The starting design is a 93-residue minibinder that lays two helices and their connecting loop against an RNA 2',3'-cyclic phosphodiesterase from Alteromonadaceae. Nothing here was measured: structures and binding effects alike are computational predictions.

Target: MMRYFLGFDLSAKDKLAIEHWRSISLPHFERSIPAKNFHVTSVFLGQVTTTQLDLLTQSIEHCHENFKPFELHLDQYGYWSKPKILWLGCSGNIQAATQIHGRLKELSQQAGIVVSTKPYVPHVSIVRKAPNDPPSSLIAADFKVNFDQLHLFESVSGKSGVQYPIRQSWRLNPFARPQPGKR

Starting binder: MKLSKKISKKLIKRLDKQLKYFKESITKYAKGEYKPLYDKNGKPLLSEELQIKIFEQHVRWQLKQNKKLTKEQIDEIVNYYVKQFKEFKKKLK

Here is the predicted structure of the unmutated complex.
Amino acid sequence: MMRYFLGFDLSAKDKLAIEHWRSISLPHFERSIPAKNFHVTSVFLGQVTTTQLDLLTQSIEHCHENFKPFELHLDQYGYWSKPKILWLGCSGNIQAATQIHGRLKELSQQAGIVVSTKPYVPHVSIVRKAPNDPPSSLIAADFKVNFDQLHLFESVSGKSGVQYPIRQSWRLNPFARPQPGKR
Amino acid sequence: MKLSKKISKKLIKRLDKQLKYFKESITKYAKGEYKPLYDKNGKPLLSEELQIKIFEQHVRWQLKQNKKLTKEQIDEIVNYYVKQFKEFKKKLK
Repeated sequence: MMRYFLGFDLSAKDKLAIEHWRSISLPHFERSIPAKNFHVTSVFLGQVTTTQLDLLTQSIEHCHENFKPFELHLDQYGYWSKPKILWLGCSGNIQAATQIHGRLKELSQQAGIVVSTKPYVPHVSIVRKAPNDPPSSLIAADFKVNFDQLHLFESVSGKSGVQYPIRQSWRLNPFARPQPGKR
Repeated sequence: MKLSKKISKKLIKRLDKQLKYFKESITKYAKGEYKPLYDKNGKPLLSEELQIKIFEQHVRWQLKQNKKLTKEQIDEIVNYYVKQFKEFKKKLK
């Protein structure tokens, strides 16, 4: 069964910079996430029917121009012990990512998709199955990453590892007005 | 350096690579290729003492993943790598 999520891709330059930083700033990990797989998830959709996906993507087609391109300053390096994930995140402004998340979550729910109730934390996962909280990085994380497209990603498992092909994309609108969160 | 037979060549190779990368990082830092970060009082966040402490923590963390190593063996290997790192820092001027 295939799984989907809505999210944002990083540039090749930013992916390589993060991968390089990880290699020189952190210890060795058995399950480092390949740079090509770096992304920021907005809404995890899980397993969805074709009808649910069609309703969601039609809704996004009608409103994606209300989303403004945005920047994240990935300046935090952290560890979540339950999923055993090392991640890059933000100490500062995440308002744009949070507003887009909130709207996409509403559209997903209107399409009948069960979505997480946990607070949204925009981040880039960089290591899976880290056994415990590793030491501080040698060089502080300091990445300013820019996003101008929303993507529908599929999670595809294979013998060579997981891949995240993009199935559909929507360009964000630089001239969009800020939206109040709901509705 | 002579190491216990219970220490895999794979682990030693990882530690040597980590030492190599840390040497490269502090060399670039010394050359100004990485911009230093400062606290509110104007002190560099990445002091020489902190650089050594972070390197030690990384070596120790990797060694603790090997359940066959005793604390004494870990300490010995850590001291070896920390010594190599400190000697390199002296050569950077």

From the binder's first helix, R14 reaches target H28 and E30, Y21 rests on target I24, and F22 on target L138. Loop residues Y34 and L46 meet target I24/I139 and L138, respectively. From the second helix, H58 and W61 lie against two proline-bearing target loops, around P27 and P135. Every replacement is in the binder, and each variant is compared with the reference, the best design so far.

## Variant 1: R14E/Q65K

What follows from R14E in the first helix and Q65K in the second?

Prediction: The pair is expected to hurt. R14 had a salt bridge to target E30 and lay against H28, while Q65 grazed target P131 and N132. The variant has no reliable pose. Glutamate may repel E30, but neither replacement is tested alone.

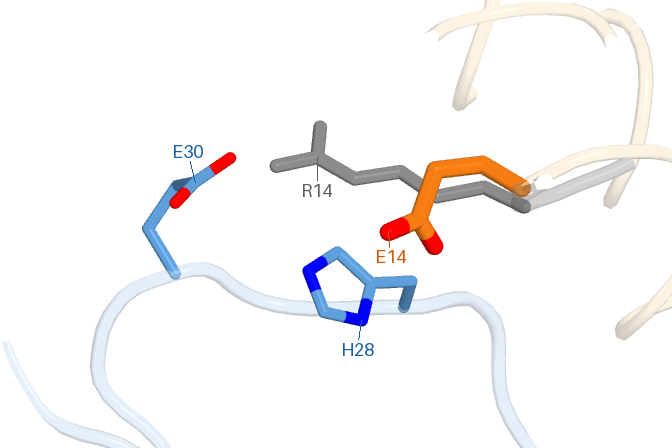
R14E near target H28 and E30, overlaid on the earlier pose, with the old side chain gray, the new orange and target residues blue. The close-ups each come from a single predicted structure, whose polar contacts are dashed; some don't hold up in repeat predictions, and the text doesn't count them.

## Variant 2: S25A/Y34M

How does the binder fare with S25A in the first helix and Y34M in the loop?

Prediction: These are expected to help greatly, and they become the reference. S25 only brushed the target, whereas A25 packs against target L138. M34 keeps the tyrosine's contact with target I139 but leaves I24, and binder Q62 gains a hydrogen bond to the target H28 backbone. Nonpolar side chains plausibly suit this greasy patch, though the credit cannot be divided.

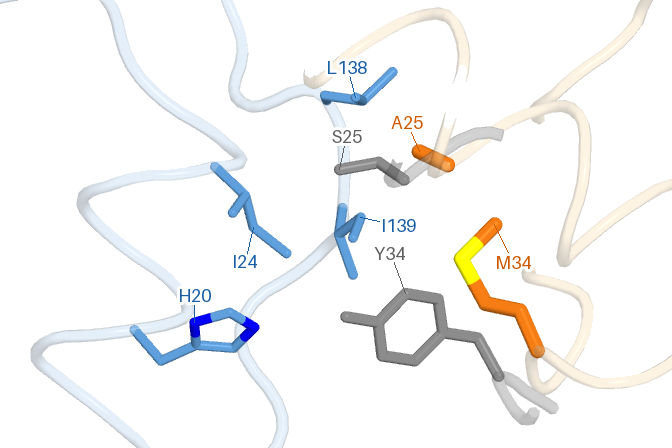
S25A/Y34M with target H20, I24, L138 and I139.

## Variant 3: Y21K/L46A

What about Y21K in the first helix, with L46A in the loop?

Prediction: This is expected to hurt badly. K21 still lies against target S23 and I24, as the tyrosine did, and adds a hydrogen bond to the S23 backbone. A46 loses leucine's faint contact with target L138. The new bond may be poor compensation for removing two hydrophobic side chains.

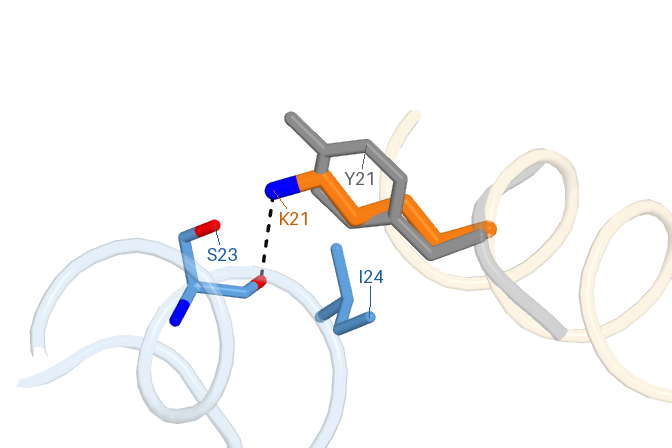
Y21K beside target S23 and I24.

## Variant 4: Q18N/Y21Q

How do two first-helix amides, Q18N/Y21Q, compare?

Prediction: They are expected to hurt. The shorter N18 hardly reaches target P27, on which Q18 rested. Q21 hydrogen-bonds to the target S23 backbone but gives up the ring's packing on S23 and I24. Either loss could matter.

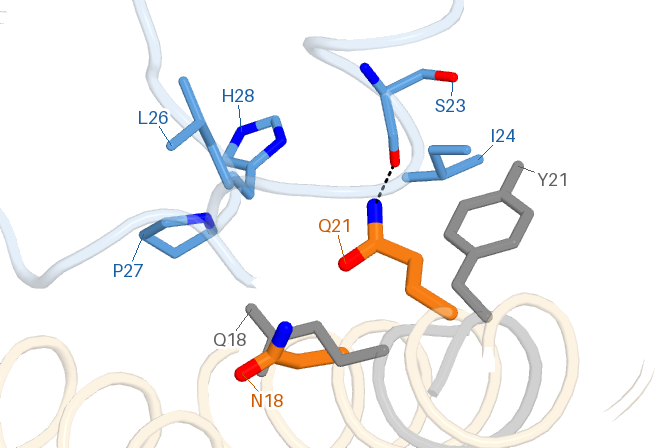
Q18N/Y21Q with target S23, I24, L26, P27 and H28.

## Variant 5: Y21E

And Y21E by itself?

Prediction: It is expected to hurt severely. Glutamate only skims target S23 and I24. All three variants that lose Y21 fare worse, suggesting that its broad ring covers this surface better than a flexible polar chain.

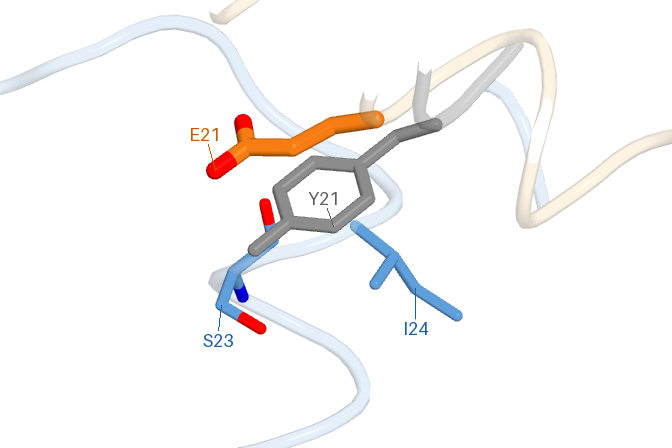
Y21E beside target S23 and I24.

## Variant 6: R14L

What does R14L do in the first helix?

Prediction: Little change is expected, and the reference stays. Leucine still leans on target H28, without arginine's hydrogen bond to it or salt bridge to E30. Those polar contacts appear dispensable, perhaps because water competes for them.

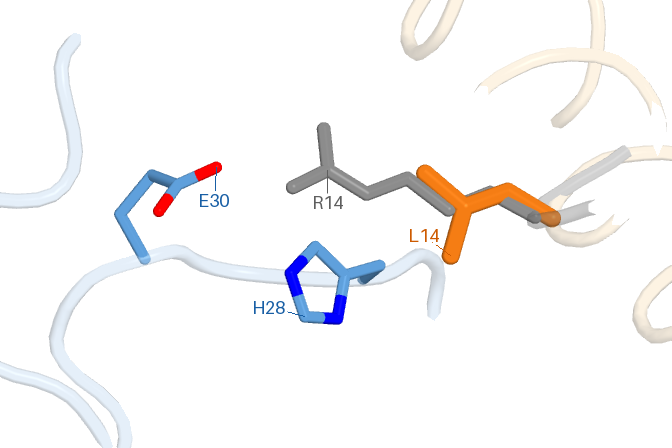
R14L near target H28 and E30.

## Variant 7: H58N

What happens with H58N in the second helix?

Prediction: The replacement is expected to hurt a great deal. Asparagine retains the hydrogen bond to the target S136 backbone and the contact with P135, but loses L26 and P27. The histidine ring probably matters because it spans both target loops.

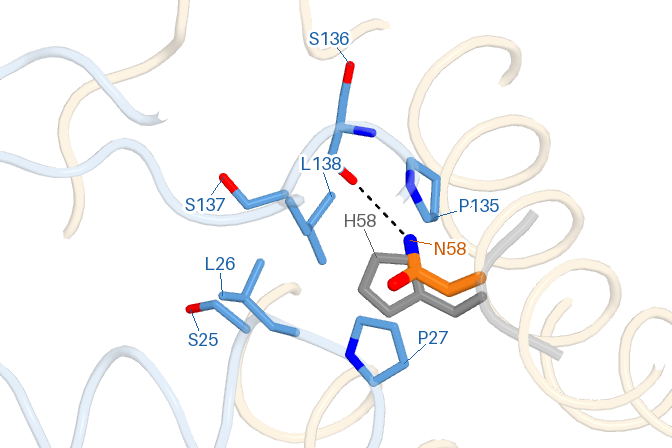
H58N among target S25, L26, P27 and P135 to L138.

## Variant 8: R14V/I54T

What comes of R14V in the first helix with I54T in the second?

Prediction: The pair is expected to be roughly neutral and is not kept. V14 retains only the packing on target H28, while binder K10 takes up a salt bridge to target E30. I54 merely grazed target S136 to L138, so T54's lack of steady contact may cost little.

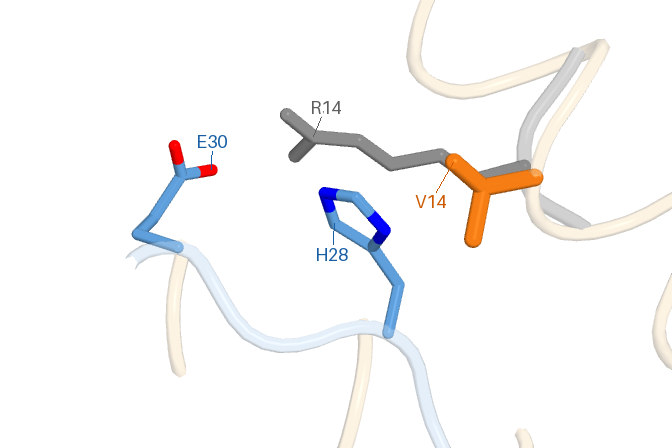
R14V near target H28 and E30.

## Variant 9: F22W/H58P

How do F22W in the first helix and H58P in the second play out?

Prediction: Together they are expected to hurt heavily. The pose changes, and neither new residue holds a steady contact. F22's packing on target L138 is gone, as is H58's bridge between the target loops. Proline may disrupt the helix, though the bulkier tryptophan could also contribute.

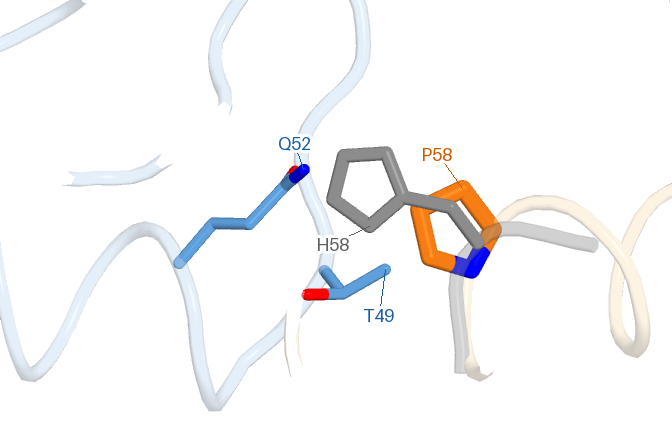
H58P with target T49 and Q52, the old binder overlaid on the new pose.

## Variant 10: P36H

What does P36H do in the connecting loop?

Prediction: It is expected to help substantially and joins the reference. Proline had no lasting target contact, but histidine packs against H20 and W21 on a target helix. The pose shifts, and binder K17 takes over from R14 at target H28 and E30. The gain may come from the new ring contacts, a freer loop, or both.

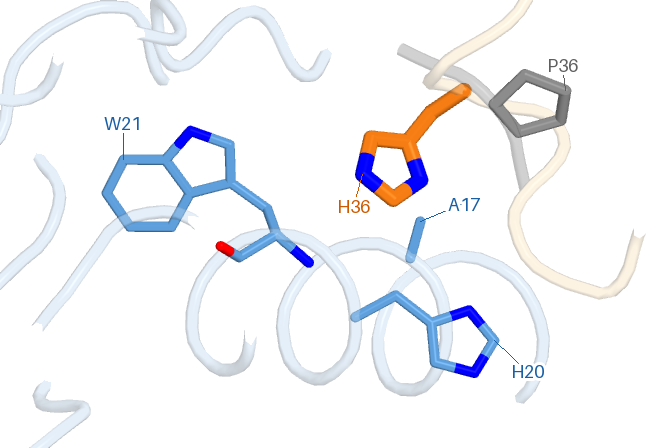
P36H with target A17, H20 and W21, the old binder overlaid on the new pose.

## Variant 11: Q62F

How does Q62F fare in the second helix?

Prediction: This is expected to help, and it is carried forward. Glutamine's hydrogen bond to the target H28 backbone disappears, and phenylalanine makes no consistent target contact. Binder Y29 now rests on target I24, but the contacts do not clearly explain the gain.

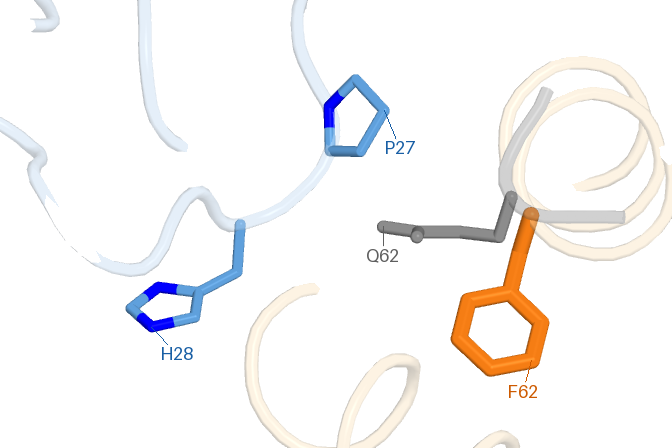
Q62F near target P27 and H28.

## Variant 12: F22L

What is the effect of F22L in the first helix?

Prediction: Essentially no difference is expected, so F22 stays. In the shifted pose it lies against target I24, and leucine does the same. An aromatic ring seems unnecessary here.

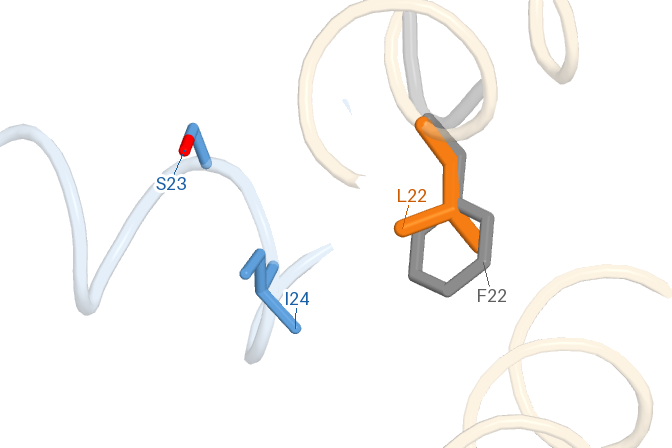
F22L beside target S23 and I24.

## Variant 13: F22Y

And F22Y at the same position?

Prediction: This too is expected to be neutral, leaving the reference unchanged. Tyrosine preserves the packing on target I24, and its hydroxyl finds no target partner.

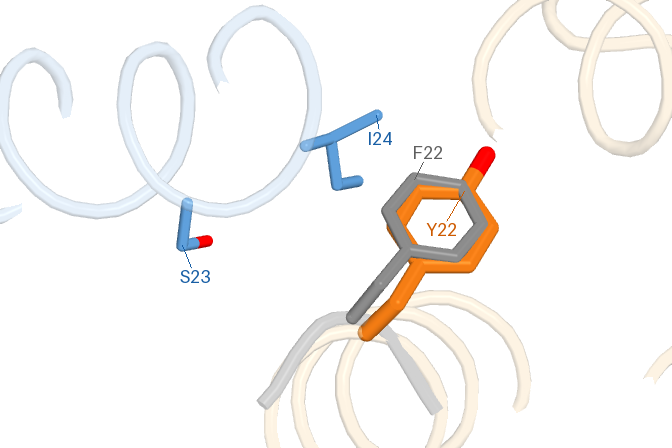
F22Y beside target S23 and I24.

## Variant 14: L46F

What does L46F bring to the loop?

Prediction: It is expected to hurt. Both side chains contact target I24 and I139, but with phenylalanine, binder Y29 and I54 lose their hold on I24. The larger ring may crowd its neighbours.

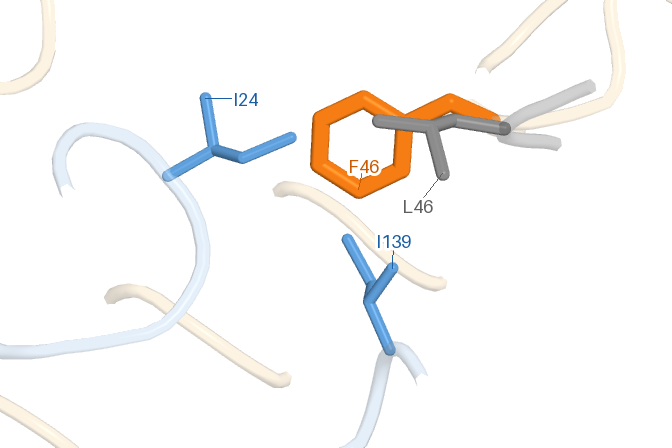
L46F with target I24 and I139.

## Variant 15: N66D

What follows from N66D, just beyond the second helix?

Prediction: No real change is expected, and N66 remains. Neither residue steadily touches the target, so the added charge probably faces solvent.

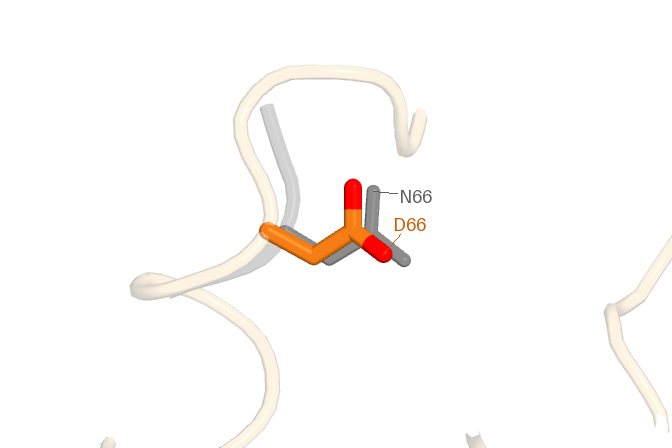
N66D, with no target residue close enough to draw.

## Variant 16: L50Y

How does the second helix take L50Y?

Prediction: This is expected to hurt considerably. Leucine just brushed target L138, whereas tyrosine hydrogen-bonds to the target S137 backbone. The pose shifts toward L138, and binder F22, A25 and Y29 lose their contacts with target S23 and I24. The new bond seemingly does not repay that lost packing.

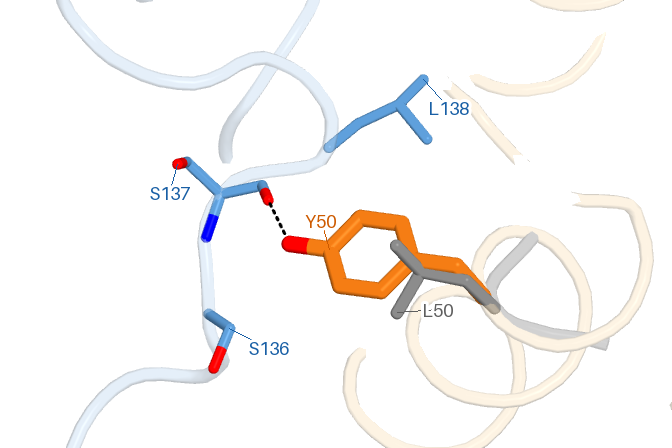
L50Y with target S136, S137 and L138, the old binder overlaid on the new pose.

## Variant 17: Y29H

What about Y29H in the first helix?

Prediction: It is expected to hurt. Tyrosine packs against target I24, which histidine scarcely reaches. A smaller, more polar ring is probably a poorer cover for isoleucine.

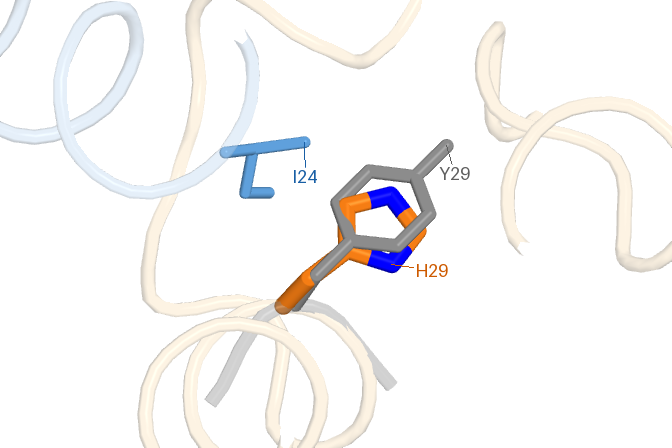
Y29H beside target I24.

## The resulting design

The best design carries S25A/Y34M/P36H/Q62F. It has a confidently modelled interface and is predicted to bind far better than the start.

Final binder: MKLSKKISKKLIKRLDKQLKYFKEAITKYAKGEMKHLYDKNGKPLLSEELQIKIFEQHVRWFLKQNKKLTKEQIDEIVNYYVKQFKEFKKKLK

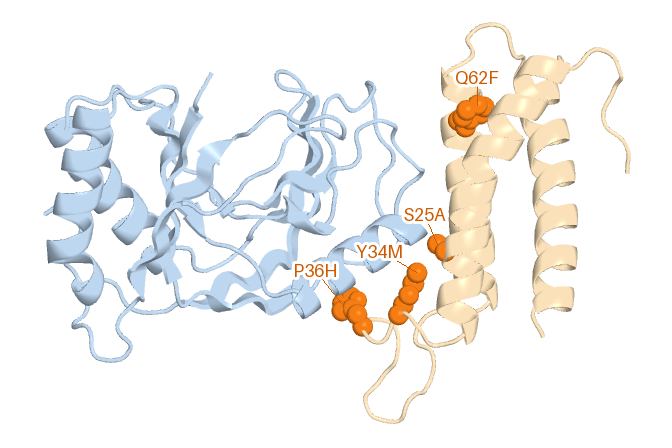
The final complex, with the target pale blue, the binder pale orange and the replaced side chains as orange spheres.

## What this target wants

The predictions favor hydrophobic cover for target I24, L138 and I139. Binder F22, Y29, M34, L46 and I54 surround I24, with L46 and I54 also reaching I139, and I54 reaching L138. Position 22 accepts leucine, phenylalanine or tyrosine, while 29 prefers tyrosine to histidine and 46 prefers leucine to phenylalanine. A25 and M34 are favored as a pair.

Rings are favored elsewhere on the binder too. In the final model, Y21 lies on target H28, H36 on target A17 and F143, and H58 on target L26 and P27. W61 spans both proline-bearing target loops, though it is never replaced. F62 is favored without a clear contact to explain it.

The predictions argue against flexible polar side chains at binder position 21, losing the ring at 58, and extra bulk at 46 or 50. They are largely indifferent to R14's salt bridge and to N66D. Against this target, they generally favor keeping close packing over trading it for a new hydrogen bond.